# Shaping a nanobody against an amphipod methyltransferase

A lysine on a β-strand, offering both a positive charge and a long hydrocarbon stem, marks this site on protein-L-histidine N-pros-methyltransferase from Amphipoda. All structures and outcomes here are a model's predictions, untested in the laboratory.

Target: MRARLRARGYRVLDAHDWPGNDDGTYDVVTVLNVVDRHPAPRTLLRDVGEKLAPGGRLVLAAVLPFSPYVEYDSSDHLPKESLNISGASFEEQATSIITEVLPSLDYKVERWTKLPYMCEGDSTQSIYWLNDALFVARKL

Starting nanobody: QVQLQESGGGLVQAGGSLRLSCAASGSIEDDDYMGWYRQAPGKQREFVAISFDDIPHVAGSVKGRFTISRDNAKNTVYLQMNSLEPEDTAVYYCNVIDSYGRYWGQGTQVTVSA

Numbering is sequential along each chain, without an antibody scheme. The binder's D31 and D32 initially form salt bridges with that lysine, target K108. Of the binding loops, CDR1 and CDR3 gather around it, while CDR2 lies along a neighbouring helix. Each mutant is made from, and compared with, the best design so far.

## The helix face

What happens with H57→N in CDR2 and I97→M, D98→T and Y100→D in CDR3?

Result: The model rates this mutant more likely to bind, and all four swaps carry forward. The smaller N57 loses contact with target S96 but hydrogen-bonds to T99 as well as E100. Binder M97 extends its packing to target D106, while positions 98 and 100 stay peripheral. No swap can be credited alone.

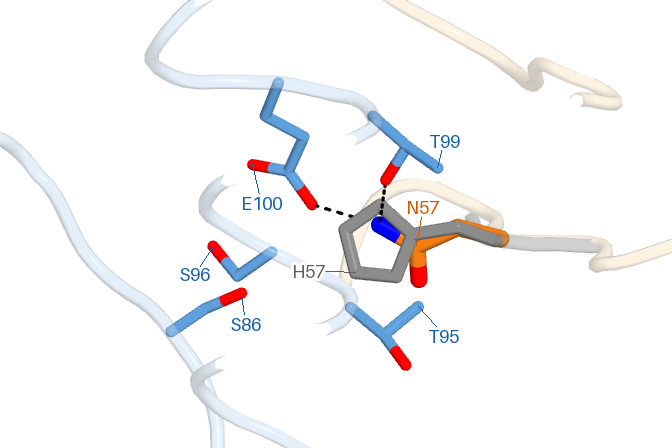
H57→N beside target T95, T99 and E100, with the old side chain gray, the new one orange and target residues blue. Dashes in these pictures mark polar contacts in a single prediction; the description keeps to bonds found in a majority of the models.

## Between helix and strand

How does the binder fare with Y33→M in CDR1 and R102→K in CDR3?

Result: Binding becomes far less likely by the model, which cannot place the mutant reliably. Binder Y33 ordinarily packs against target I98, P103 and K108 and hydrogen-bonds to the backbone of I98 and V109. Methionine has no hydroxyl for those bonds, a possible cost, though the second swap clouds the cause.

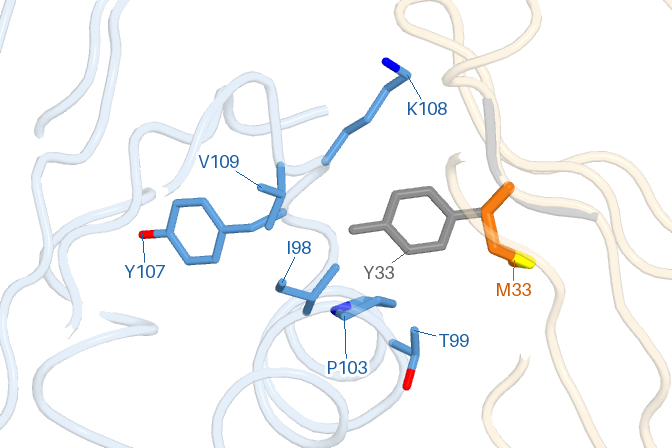
Y33→M laid onto the earlier pose, near target I98, P103, K108 and V109.

What about Y33→K with R102→I?

Result: This pair is far less likely to bind, by the model, and no dependable pose emerges. Lysine would bring a positive charge near target K108. Isoleucine cannot reproduce the arginine's salt bridge to target D106 or its side-chain hydrogen bonding. Either could hurt.

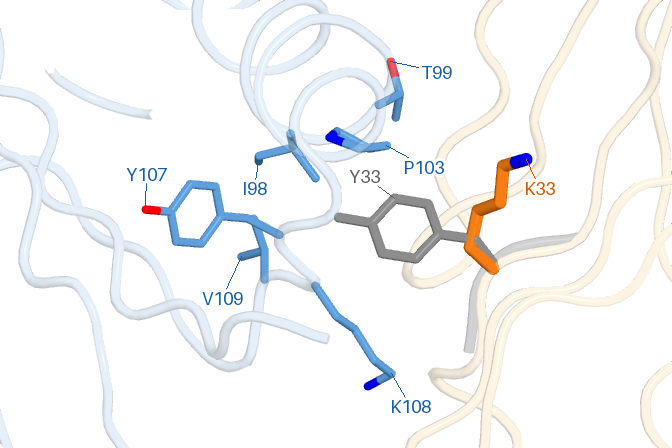
Y33→K superimposed on the earlier pose, near target I98, P103 and K108.

What follows from F52→Y in CDR2 with S99→D and G101→A in CDR3?

Result: The predicted chance of binding rises, making this the best design so far. Binder Y52 keeps the ring's packing against target I98 and V109 and adds a hydrogen bond to the V109 backbone. Binder D99 still rests against target R138 and gains a salt bridge to K108. Both additions plausibly help, while the alanine only grazes target L140.

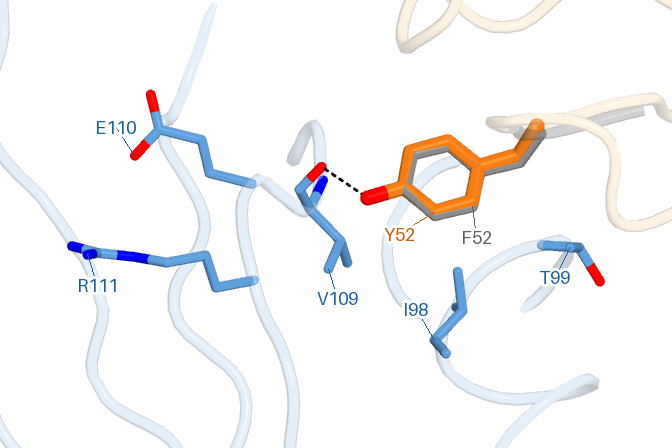
F52→Y beside target I98, V109 and E110.

Where do Y33→M, I55→L and R102→K lead?

Result: The model finds binding far less likely and offers no trustworthy pose. Binder I55 has just a glancing contact with target T95 to lose, and lysine preserves the charge at 102. Suspicion therefore falls on removing Y33's ring and hydrogen bonds, though that swap is not isolated.

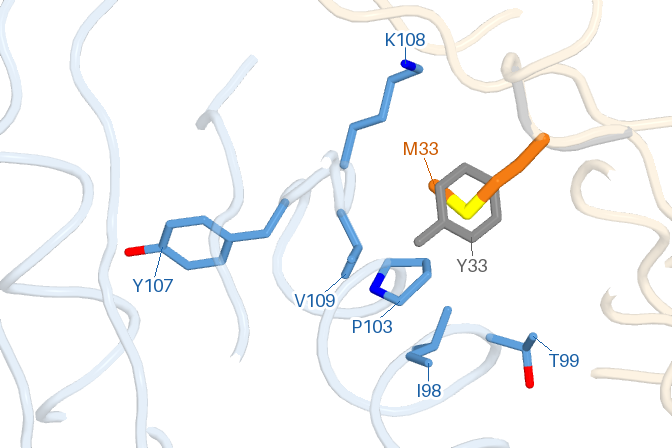
Y33→M placed on the earlier pose, among target I98, P103, K108 and V109.

## The CDR2 and CDR3 flanks

What is the effect of Y52→Q, I55→R, T98→L and R102→Q?

Result: The mutant is far less likely to bind, according to the model, and its pose shifts. Binder Q52 trades the ring's contacts for a hydrogen bond to the backbone of target E110. Binder R55 meets a like charge in target R111, the neutral glutamine at 102 loses the bridge to target D106, and binder L98 finds no lasting partner. Lost packing and poorer charge pairing may both contribute.

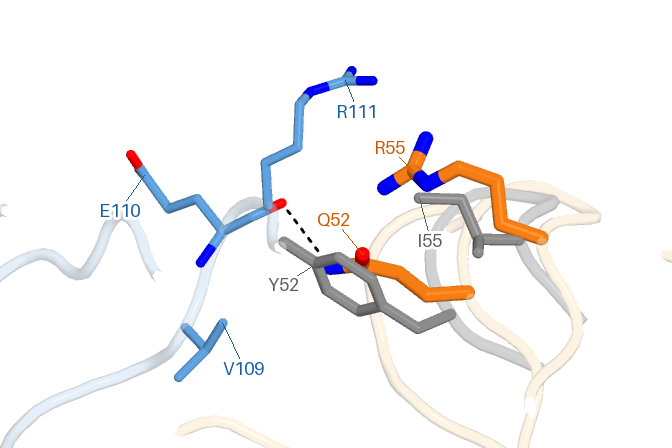
Y52→Q and I55→R near target V109, E110 and R111, with the old binder laid onto the new pose.

How do I55→L, P56→I and R102→K compare?

Result: By the model, binding is more likely, so all three are kept. Binder L55 now packs against target I98, a good hydrophobic match, while binder I56 only brushes target T95. Binder K102 preserves the bonds to target D106 and the P103 backbone, suggesting lysine was not the main problem earlier. Binder D99 also gains a backbone hydrogen bond with target R138.

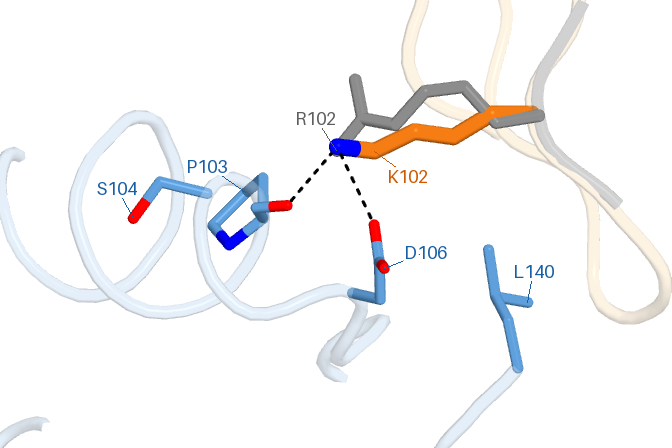
R102→K beside target P103, S104, D106 and L140.

## CDR1 and its CDR2 neighbours

What comes of I28→V, Y33→M and V58→I?

Result: The modelled likelihood of binding drops steeply. Binder M33 merely skims target T99, replacing none of the tyrosine's packing or hydrogen bonds. Binder position 28 still has no steady contact, and I58 hardly reaches target E91, so the missing tyrosine is the likeliest cause.

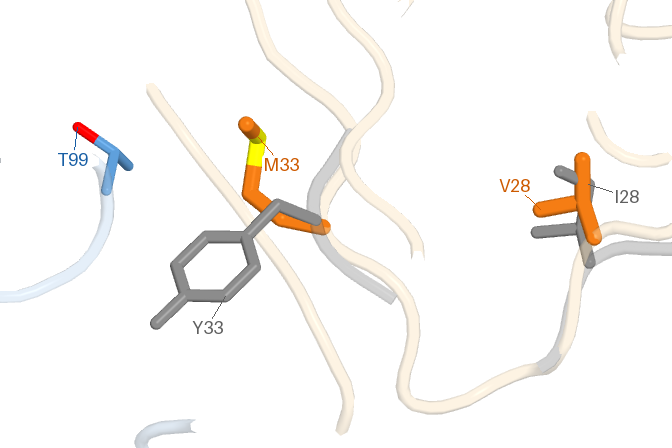
Y33→M and I28→V with target T99, the old binder overlaid on the new pose.

And Y33→M together with D53→L?

Result: This mutant is more likely to bind, by the model, and becomes the best design so far. Binder M33 packs against target P103 and K108 without the tyrosine's hydrogen bonds, and binder D31 loses its salt bridge. Where the aspartate at 53 had no steady partner, however, leucine meets target W112, as does binder Y52. A close approach of like charges, binder D99 and target E110, also disappears. The added hydrophobic packing may be what lets the binder tolerate methionine here, unlike in earlier combinations.

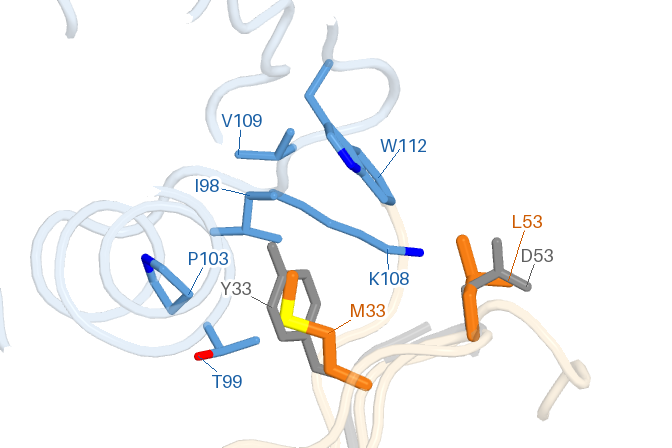
Y33→M and D53→L with target P103, K108 and W112.

## Polar contacts on helix and strands

What do N57→Q and D100→N do?

Result: They leave the binder far less likely to bind in the model, with no reliable placement. Binder D100 by now forms a salt bridge with target R138, which neutral asparagine cannot keep. Glutamine's extra carbon could also misalign the hydrogen bonds to target T99 and E100.

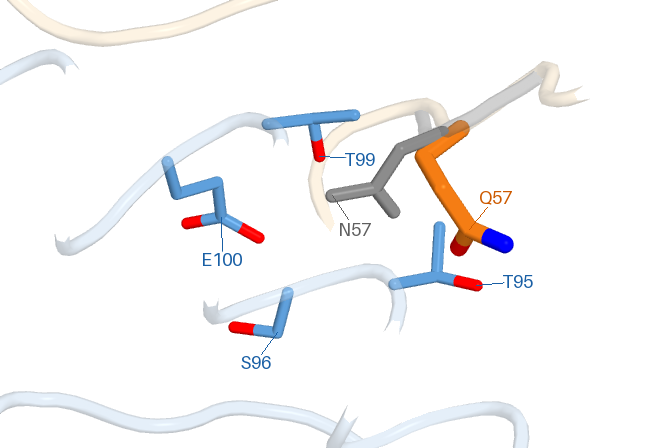
N57→Q set onto the earlier pose, beside target T95, T99 and E100.

How does the design respond to Y52→Q, M97→Y and D99→Y?

Result: Binding is predicted to be far less likely, and the pose is uncertain. The swaps remove the ring lying against target I98, K108 and W112, along with an acid paired with K108. Tyrosine at binder 97 may also fit poorly where flexible methionine lies among target P103, K108 and L140.

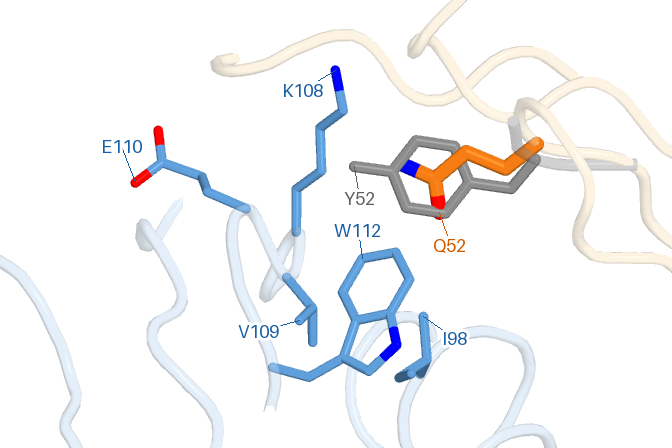
Y52→Q laid onto the earlier pose, near target I98, V109 and W112.

What if the swaps are D32→N, N57→W and D100→E?

Result: The model judges binding far less likely and docks the nanobody differently. Binder W57 lies against target V59, L115 and L134, and the salt bridges from binder 32 and 100 are gone. Tryptophan may be too bulky for the asparagine's place on the helix, and the lost charge at 32 could add to the cost.

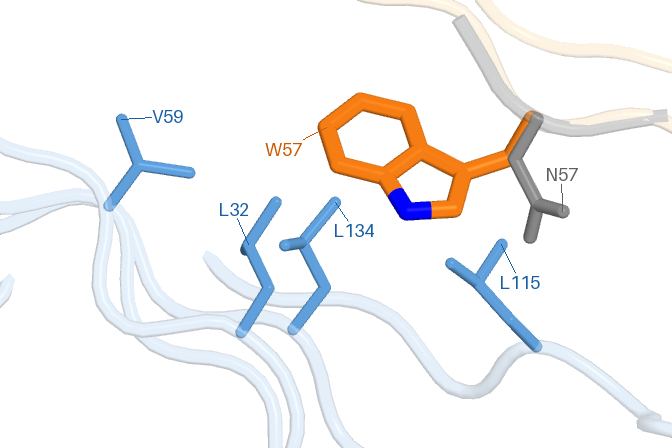
N57→W near target V59, L115 and L134, with the old binder superimposed on the new pose.

## The strand edge and adjoining loop

What changes with D32→W, Y52→F and D100→I?

Result: Far less likely to bind is the model's verdict, with no convincing pose. Hydrophobic side chains replace the acids that pair with target K108 and R138, and phenylalanine lacks the hydroxyl for the target's V109 backbone. The starting binder also has F52, so the lost acids or tryptophan's bulk may matter more.

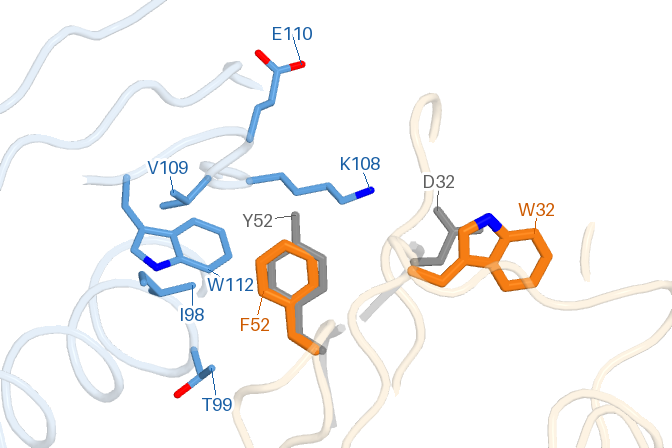
Y52→F and D32→W placed on the earlier pose, near target K108, V109 and W112.

How do Y52→R and A101→S turn out?

Result: The chance of binding falls sharply in the model. Binder R52 still hydrogen-bonds to the backbone of target V109 but no longer packs against I98 or W112. The pose shifts, costing binder D32 its salt bridge and M33 its packing, while S101 makes no steady contact. The hydrogen bond apparently cannot stand in for the aromatic ring.

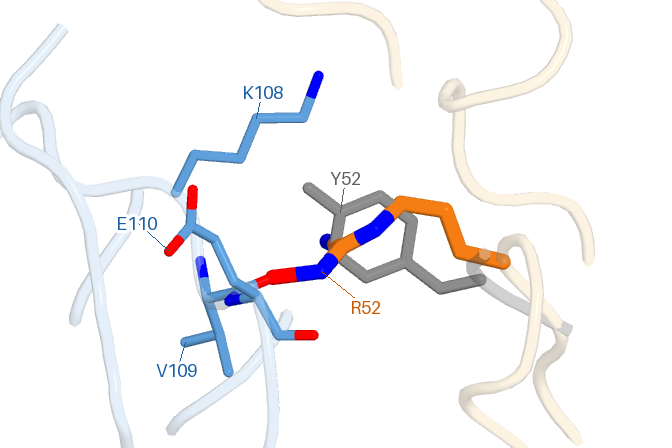
Y52→R beside target K108, V109 and E110, with the old binder laid onto the new pose.

What about D31→P, L53→V, N57→G and K102→T?

Result: By the model, this mutant is far less likely to bind and has no clear pose. Proline could disturb the backbone hydrogen bond to target K108, and valine may fall short of target W112. Glycine lacks a side chain to bond with the helix, and threonine cannot form a salt bridge with target D106. Their separate effects are unknown.

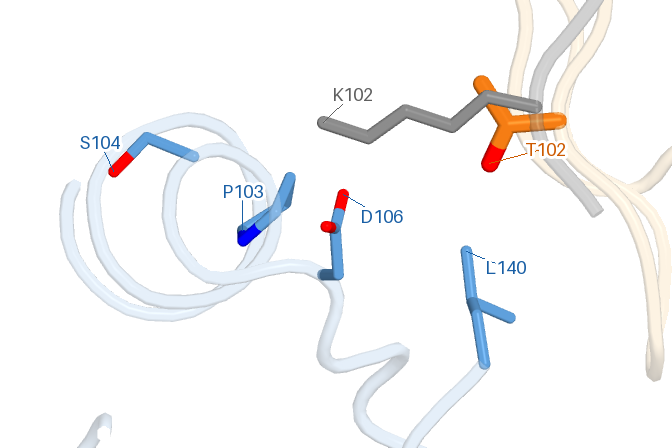
K102→T overlaid on the earlier pose, near target P103 and D106.

## The whole interface

The best design overall is the one that adds Y33→M and D53→L to the swaps already kept. The model is confident of its interface and rates it far more likely to bind than the start.

Final nanobody: QVQLQESGGGLVQAGGSLRLSCAASGSIEDDDMMGWYRQAPGKQREFVAISYLDLINVAGSVKGRFTISRDNAKNTVYLQMNSLEPEDTAVYYCNVMTDDAKYWGQGTQVTVSA

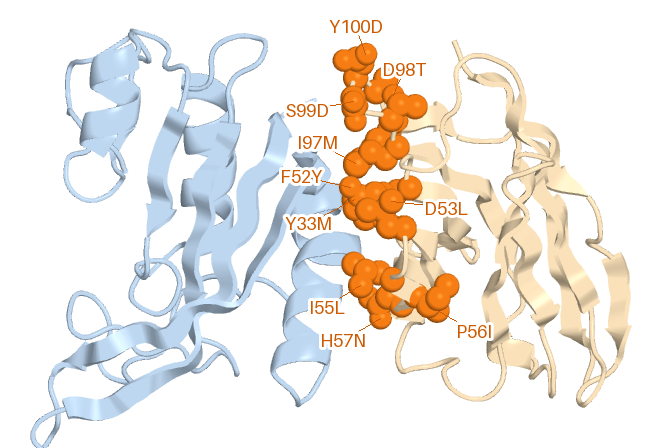
The final complex, with the target pale blue, the binder pale orange and side chains that differ from the start as orange spheres.

The predictions favor a hydrophobic centre edged with matching charges. Binder 52 does best as tyrosine, packing against target I98, K108 and W112 while bonding to the V109 backbone. Leucines at binder 53 and 55 extend that surface. Binder 33 favors tyrosine, with methionine succeeding only alongside L53, and methionine at binder 97 covers target P103 and L140.

Around this centre, the model favors acids at binder 32, 99 and 100 for target K108 and R138, a positive side chain at binder 102 for target D106, and a compact asparagine at binder 57 for target T99 and E100. Because the swaps come in groups, these preferences are inferred. They argue against removing the ring at binder 52, enlarging 57, neutralizing the paired charges, or placing positive groups beside target K108 and R111.